# Fitting a Minibinder to a Bacterial DNA Lyase

A lone tyrosine, with arginines close by on either side, is the landmark of this site on a bacterial DNA-(apurinic or apyrimidinic site) lyase. The binder is a helical miniprotein of 85 residues.

Target sequence: MPFLSLPHPLDLSATLLGGQSFCWKLLSPGVFQGWIQSLPVRLEYKAGNLSWDNPALSCDQIRQYLSLDLDLPSIFQTFPPLDLHLKAAWQSHSGLRPVREDPWECLSNFICSSLKQILQIQQINDRLRTQLGGTNRVFPSPGVICKAGETALRSCSMGYRARHLAATAKILAENPALLDIPHSLSTPEAAARLETLPGVGPKISRCVLLYAYSRWDAFPIDVWVNRLVWELYFPGKRKPPRLSELELWSAKHFGSHRGLAQLFLFHWYRTGPGARPNSSPKNPLVKRGSRHRS

Starting binder: MTEDEREEVAEILRYLEKLLGWYRAGWIPLEYIVEVARYLKDNVGPDYEPEGRELREIIDGNIEDPEAQRRLIALLERMIAKLKA

This is the structural model for those sequences.
């Protein structure tokens, strides 16, 4: 069984099931089943070794998918040294990695994500593969989805999102080069290109740029990220920051790796010793223990 | 509209009800309500007239105008109330 010996921690559960990718299932403790480069694979991390059961996947393909080439410790040294929240998020979750998902699958997942929980998006991905992916359950191409049409997509439990996905698939079947985003195109220009597609707004474009294109300066913002930043970084602000304020602030405060900062902060906020929002955002003006709680 | 389509619009409206509660509590900015209302605008069918027409008028107009924002909130509250009736 091919393997990589890693000099750093790796948390496959946080990485594969945390909302970056939606094709992974936990099979048994430490063992995950999914797809990389349209090849089925089981991944296991144990005792410093990452192993997989499909020898058609090279070490380099595994490294690329899990961003194992990325020097996260050095990147985290570039963040403001007095940002104790981000420091705690990093120290608590140093095994978390950004993924490099397939651009079309990533885009499809996030078009389907509006008003959906992670588990629901995983179910949509599984149904797309089961109904449209053939015997190998590959993620269906834009051409396959375009041919299947909106009615078939609605049977995959995506509801009204099917209209957007079908329309986007038609555009990409006719012009697949739209997803060939050159490195020389800036992240705002790349986002604007993606936002021409049906169902793709500013949050979805940044998710795709972050998780499929390694654009670490893409900073996706939703209600939860706004709440997180408000509680942690604006405890004296009476109202939540506007989206434009948050976009400018995040660029100044986190800099060119702000998408990675968001990834780690959000995971920590959701699961770790930080704030634990289960249902509603909290008011950050609660002075009784706001900054001193973990 | 099919029963499935009506149920999906109902899901959007129930989520908007939550967001409106959070907005009134001062926990989120109005921009998140506007964002979901744009999604609703693209997904309401003829069963939601005349509310659908009014929604498109408000969203496609000057949404930064405080009067437009008040009209949006009032409209969404009426649509949510009709859902619950």

All structures here are predicted, and the binding verdicts are computed from them, not measured. Each candidate is compared with the parent sequence, meaning the best design so far. Substitutions are always in the binder, and residues numbered above 85 belong to the target.

## Helix 2 and the surface around target Leu243

Problem: Y32F removes the hydroxyl from Tyr32 in binder helix 2. Its contacts are unknown because the starting design cannot be reliably placed. Does this candidate outperform the start in predicted binding?

Solution: Yes, it does, and it becomes the parent sequence. Phe32 nestles against target Asp222, Val223, Asn226 and Leu243. This partly nonpolar patch probably suits a ring with no hydroxyl to bury.

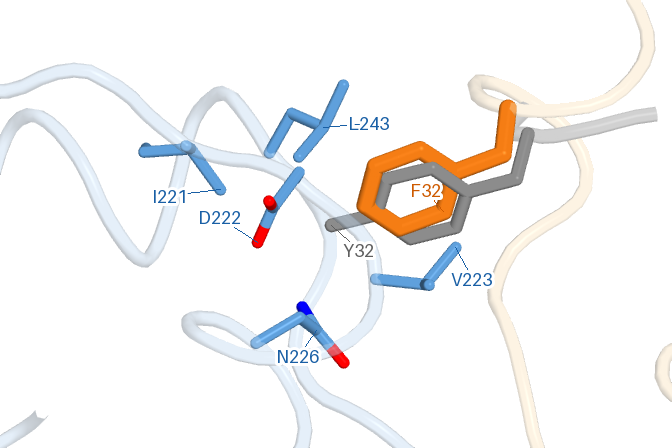
Y32F, with the old side chain gray, the new one orange, and target Ile221, Asp222, Val223, Asn226 and Leu243 blue. Only one of the repeated predictions is pictured each time, with dashes for its possible hydrogen bonds; the description keeps to bonds found in a majority of the models.

Problem: Binder Glu35 only grazes target Leu243. If E35G is introduced, does predicted binding go down?

Solution: No, it holds steady, and the parent sequence stays. Gly35 has no lasting contact, the binder shifts, and its Trp22 leaves target Ser280. The glutamate seems to contribute little.

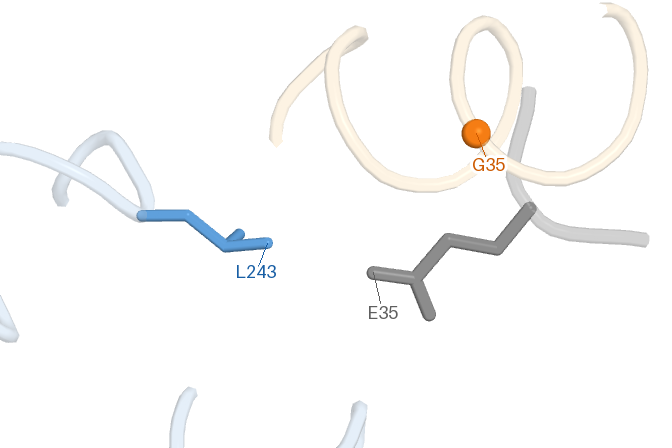
E35G beside target Leu243.

Problem: F32R puts arginine where binder Phe32 meets target Asp222, Val223, Asn226 and Leu243. What is the call: keep, cut or indifferent?

Solution: Cut; predicted binding worsens sharply. The binder no longer settles in a credible position. Even with Asp222 nearby, a flexible, charged side chain is probably a poor replacement for the nonpolar ring.

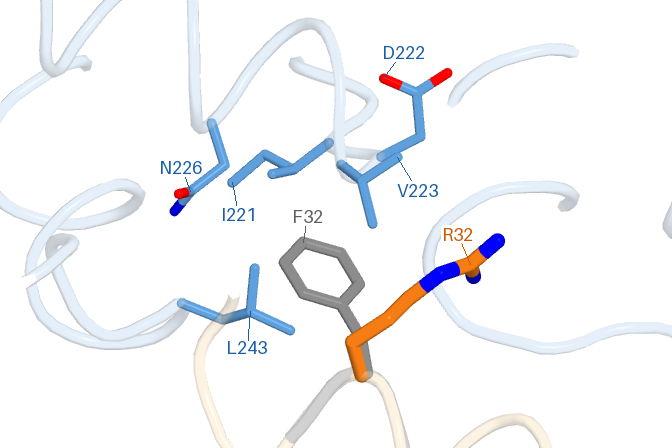
F32R overlaid on the parent's pose, among target Asp222, Val223, Asn226 and Leu243.

## The charged flanks and the patch between them

Problem: E5Q, E11K and D42I arrive together. Binder Glu5 and Glu11 form salt bridges with target Arg163 and Arg161 respectively, while Asp42 brushes Arg163 and His164. Is the set harmful or helpful to the modelled complex?

Solution: Very harmful, so it is dropped. No dependable arrangement emerges. Removing three acids and adding a lysine opposite arginines plausibly spoils the charge match, though no single substitution can be blamed.

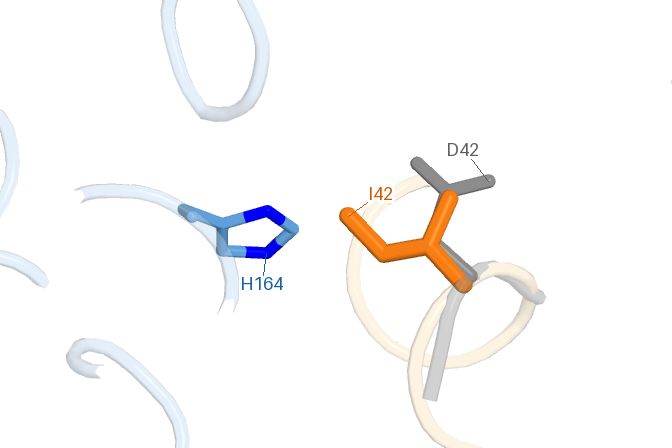
D42I beside target His164.

Problem: E35D shortens binder Glu35, which has only a glancing contact with target Leu243. Is it correct to say that this candidate outperforms the parent sequence?

Solution: No; predicted performance is on par, and Glu35 stays. Asp35 still skims Leu243. As the binder shifts, its Trp22 trades target Ser280 for Val223, Trp27 reaches Arg227, Asn43 hydrogen-bonds to Arg163, and Ile12 leaves Tyr160. These gains and losses may cancel.

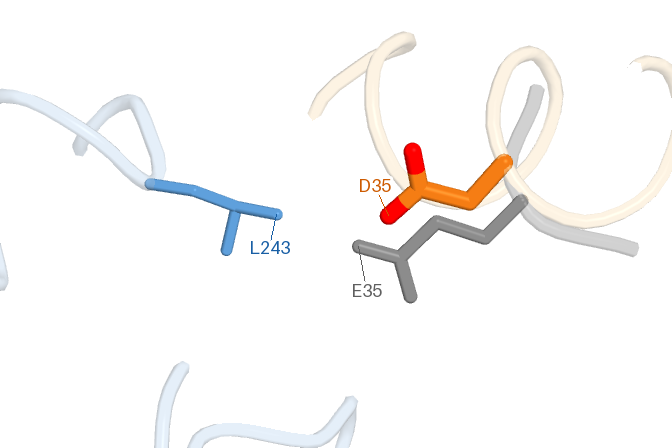
E35D next to target Leu243.

Problem: Binder Glu31 lies against target Arg242 and Leu243, making a salt bridge to the first and a hydrogen bond to the backbone of the second. With E31W, does predicted binding fall?

Solution: Yes, it drops steeply, and the candidate is discarded. Its placement becomes uncertain. Tryptophan cannot form the salt bridge, and its bulk may add to the problem.

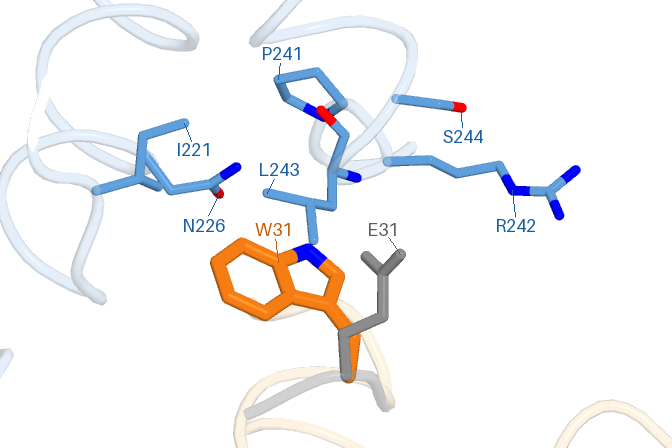
E31W among target Asn226, Pro241, Arg242 and Leu243.

Problem: F32N sets a small amide where binder Phe32 rests on target Asp222, Val223, Asn226 and Leu243. Keep, cut or indifferent?

Solution: Cut; expected binding is far worse, with no trustworthy placement. Tyrosine, arginine and asparagine all trail phenylalanine, which suggests that this patch prefers a large, wholly nonpolar side chain.

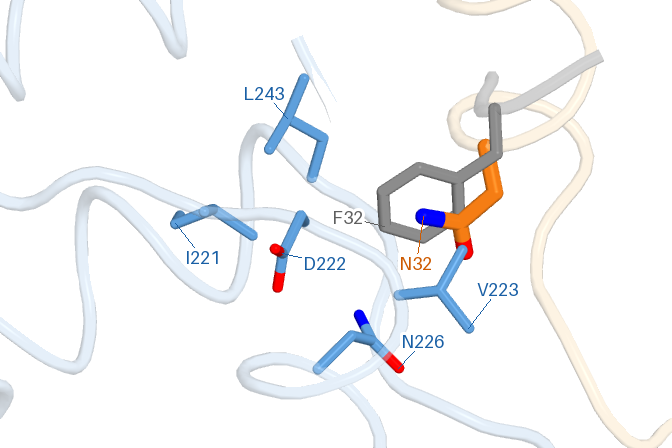
F32N superimposed on the parent's pose, with target Asp222, Val223, Asn226 and Leu243.

Problem: E31K reverses the charge of binder Glu31, the partner of target Arg242 and the Leu243 backbone. Does that harm or help the predicted complex?

Solution: It harms it greatly and is not kept. The model finds no convincing fit. Lysine probably repels Arg242, and since neutral tryptophan also fares badly, losing the acid may be costly in itself.

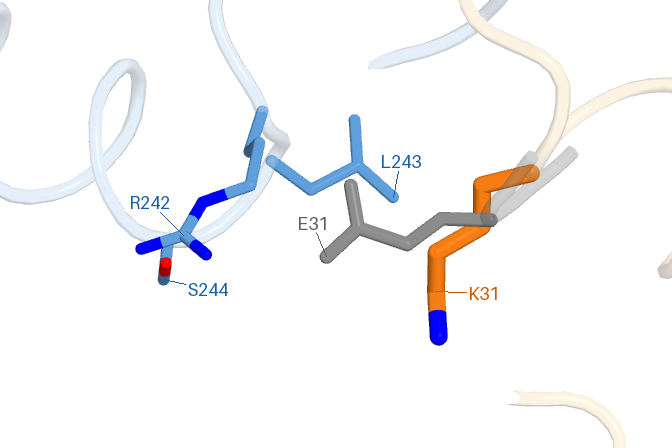
E31K near target Arg242, Leu243 and Ser244.

## Around target Tyr160 and along helix 1

Problem: Y39L replaces Tyr39 of binder helix 2, which leans on target His164. Is this candidate predicted to outperform the parent sequence?

Solution: Yes, by a wide margin, and Y39L is carried forward with Y32F. Leu39 sits against target Tyr160. Elsewhere, binder Trp27 gains Arg227 and Pro284, Asn43 hydrogen-bonds to Arg163, and Trp22 loses Ser280. The smaller side chain may let the whole binder seat more snugly.

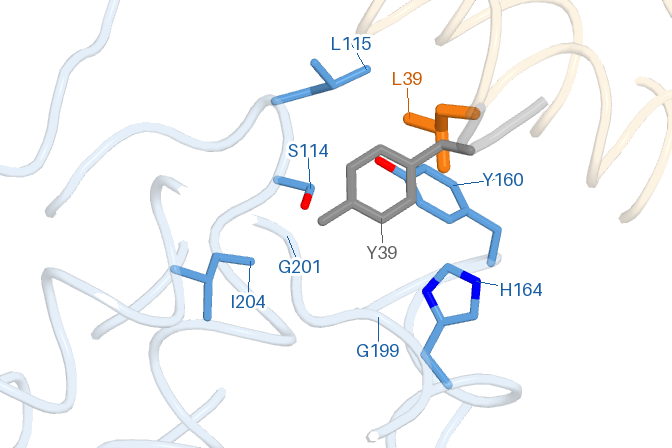
Y39L with target Ser114, Leu115, Tyr160 and His164.

Problem: Binder Glu8 forms a salt bridge with target Arg154, touches Gly159 and Tyr160, and hydrogen-bonds to the Tyr160 backbone. Glu11 pairs with Arg161, and Leu39 meets Tyr160. If E8L, E11D and L39Y go in together, does modelled binding decline?

Solution: Yes, severely, and none is retained. The binder has no well-defined position. L39Y undoes a large gain, leucine cannot make Glu8's polar bonds, and Asp11 may fall short of Arg161, but their shares cannot be separated.

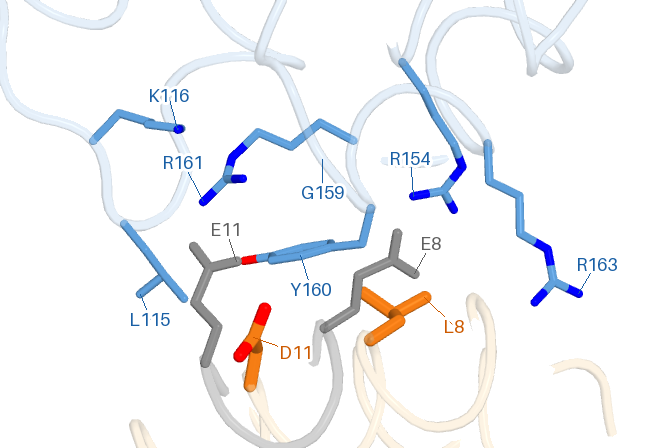
E8L and E11D opposite target Arg154, Gly159, Tyr160 and Arg161.

Problem: E8D trims one methylene from binder Glu8, which engages target Arg154, Gly159 and Tyr160. What is the verdict: keep, cut or indifferent?

Solution: Keep; predicted binding improves, and E8D joins the parent sequence. Asp8 preserves the Arg154 salt bridge and both interactions with Tyr160. It gives up Gly159, and binder Trp27 loses Arg227, so the contacts alone do not explain the gain. Perhaps a shorter acid sacrifices less freedom to make the same bonds.

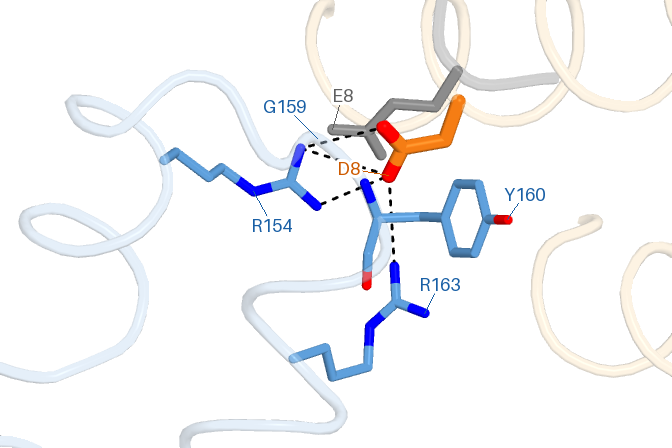
E8D with target Arg154, Gly159, Tyr160 and Arg163.

Problem: K18E reverses the charge of binder Lys18, a helix 1 residue with no persistent target contact. Is it harmful or helpful?

Solution: Neither; the prediction is roughly neutral, and Lys18 remains. Glu18 finds no regular partner either, and binder Trp27 loses target Asn283. Charge seems to matter little at this position.

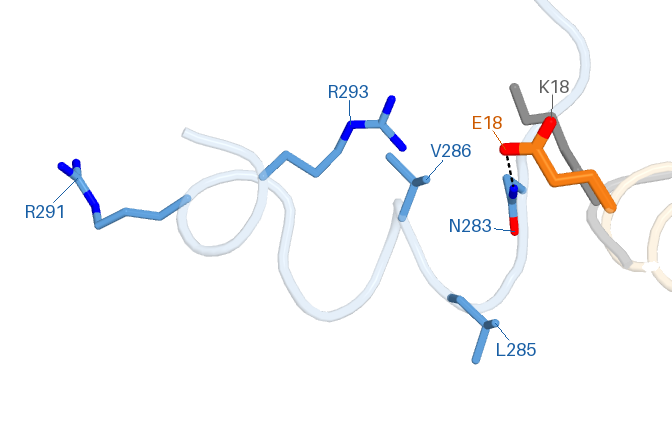
K18E with target Asn283, Leu285, Arg291 and Arg293.

Problem: E11Q neutralizes binder Glu11, which rests on target Tyr160 and forms a salt bridge with Arg161. Does this candidate beat the parent sequence in computed binding?

Solution: No, it underperforms, so Glu11 stays. Gln11 makes no sustained contact, and binder Trp27 loses target Lys282. Because glutamine is nearly the same size as glutamate, the missing charge is the likely cause.

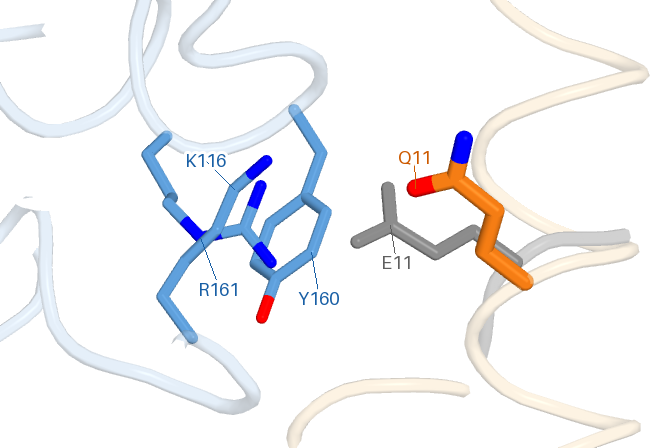
E11Q near target Lys116, Tyr160 and Arg161.

## The loops and the arginines at either edge

Problem: Binder Glu31 holds target Arg242 and Leu243, while loop residue Val44 and helix 4 residue Ile73 have no consistent target partners. With E31D, V44P and I73V combined, does predicted binding go down?

Solution: No, it goes up, and all three enter the parent sequence. Asp31 keeps both neighbours and the salt bridge, though not the backbone hydrogen bond. Pro44 and Val73 remain without partners. Binder Glu5 gains a salt bridge to target Arg163, Trp27 regains Arg227, and Pro29 meets Pro241. Either the shorter acid or a subtle change in the binder's shape could be responsible.

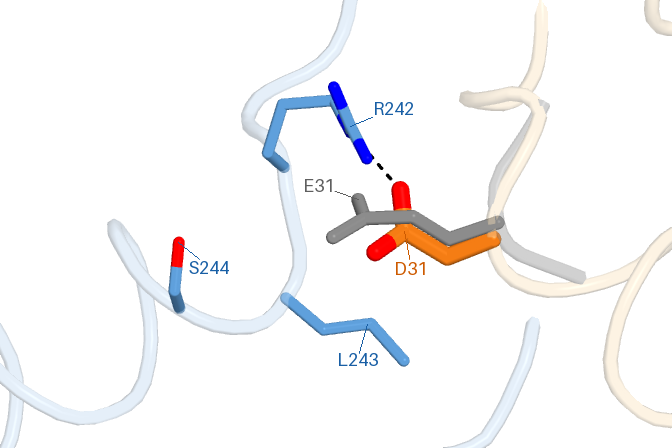
E31D beside target Arg242, Leu243 and Ser244.

Problem: W27D replaces Trp27, a binder loop residue spread across target Arg227, Pro281, Lys282, Asn283 and Pro284. Keep, cut or indifferent?

Solution: Indifferent; predicted binding is flat, and the parent sequence is unchanged. Asp27 exchanges that broad packing for a salt bridge with Arg227, which apparently compensates.

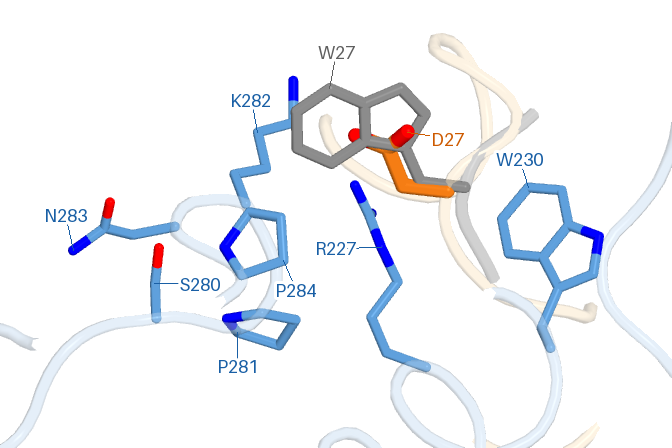
W27D with target Arg227, Trp230 and the stretch from Ser280 to Pro284.

Problem: D4W, D8N and E11K alter binder helix 1. Asp4 and Asp8 pair with target Arg154, Glu11 pairs with Arg161, and both Asp8 and Glu11 touch Tyr160. Is the combination harmful or helpful to the modelled complex?

Solution: Strongly harmful, and it is rejected. No reliable binding geometry remains. Stripping the acids that face these arginines is the probable cause, although the individual effects are unresolved.

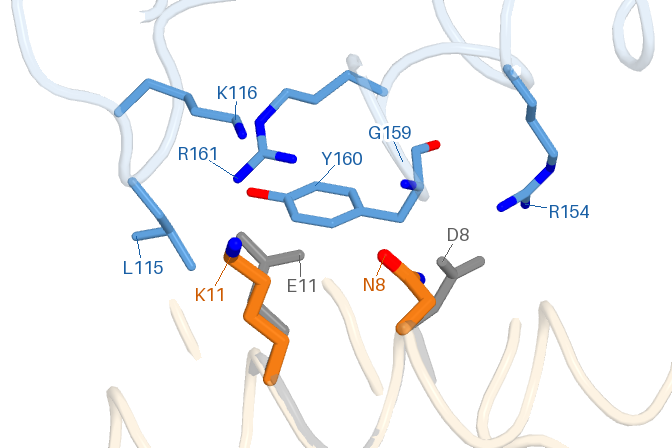
D8N and E11K laid onto the parent's pose, facing target Arg154, Gly159, Tyr160 and Arg161.

## The whole interface

The best design carries E8D, E31D, Y32F, Y39L, V44P and I73V. It is predicted to bind far better than the start, with a confidently modelled interface.

Final binder: MTEDEREDVAEILRYLEKLLGWYRAGWIPLDFIVEVARLLKDNPGPDYEPEGRELREIIDGNIEDPEAQRRLVALLERMIAKLKA

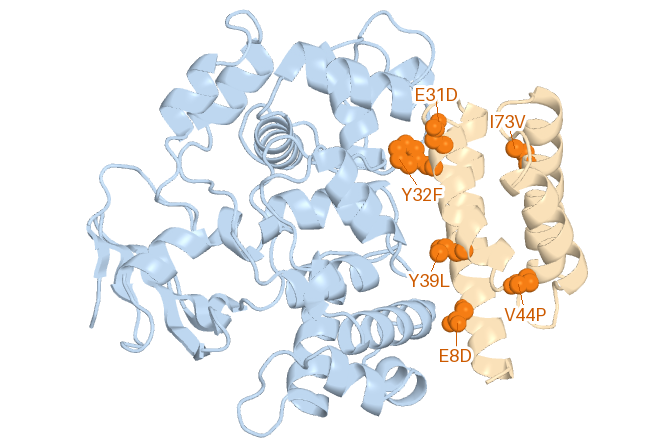
The final complex, with the target pale blue, the binder pale orange, and side chains that differ from the start as orange spheres.

The predictions favor a binder with nonpolar packing flanked by acids. Phenylalanine at binder position 32 suits the patch around target Val223 and Leu243. Leucine at 39 joins Ile12 against target Tyr160, while binder Tyr15 and Val36 cover Leu115, although positions 12, 15 and 36 are untested.

On one flank, binder acids at 4 and 8 meet target Arg154, the acid at 5 meets Arg163, and glutamate at 11 meets Arg161, with aspartate preferred at 8. On the other, an acid at 31 pairs with Arg242, as does binder Glu64. Position 27 can engage target Arg227 with either tryptophan or aspartate, and positions 18 and 35 tolerate the changes tried.

The predictions argue against polar or charged side chains at 32, tyrosine at 39, tryptophan or lysine at 31, and neutralizing or reversing the acidic face of helix 1, most clearly at position 11.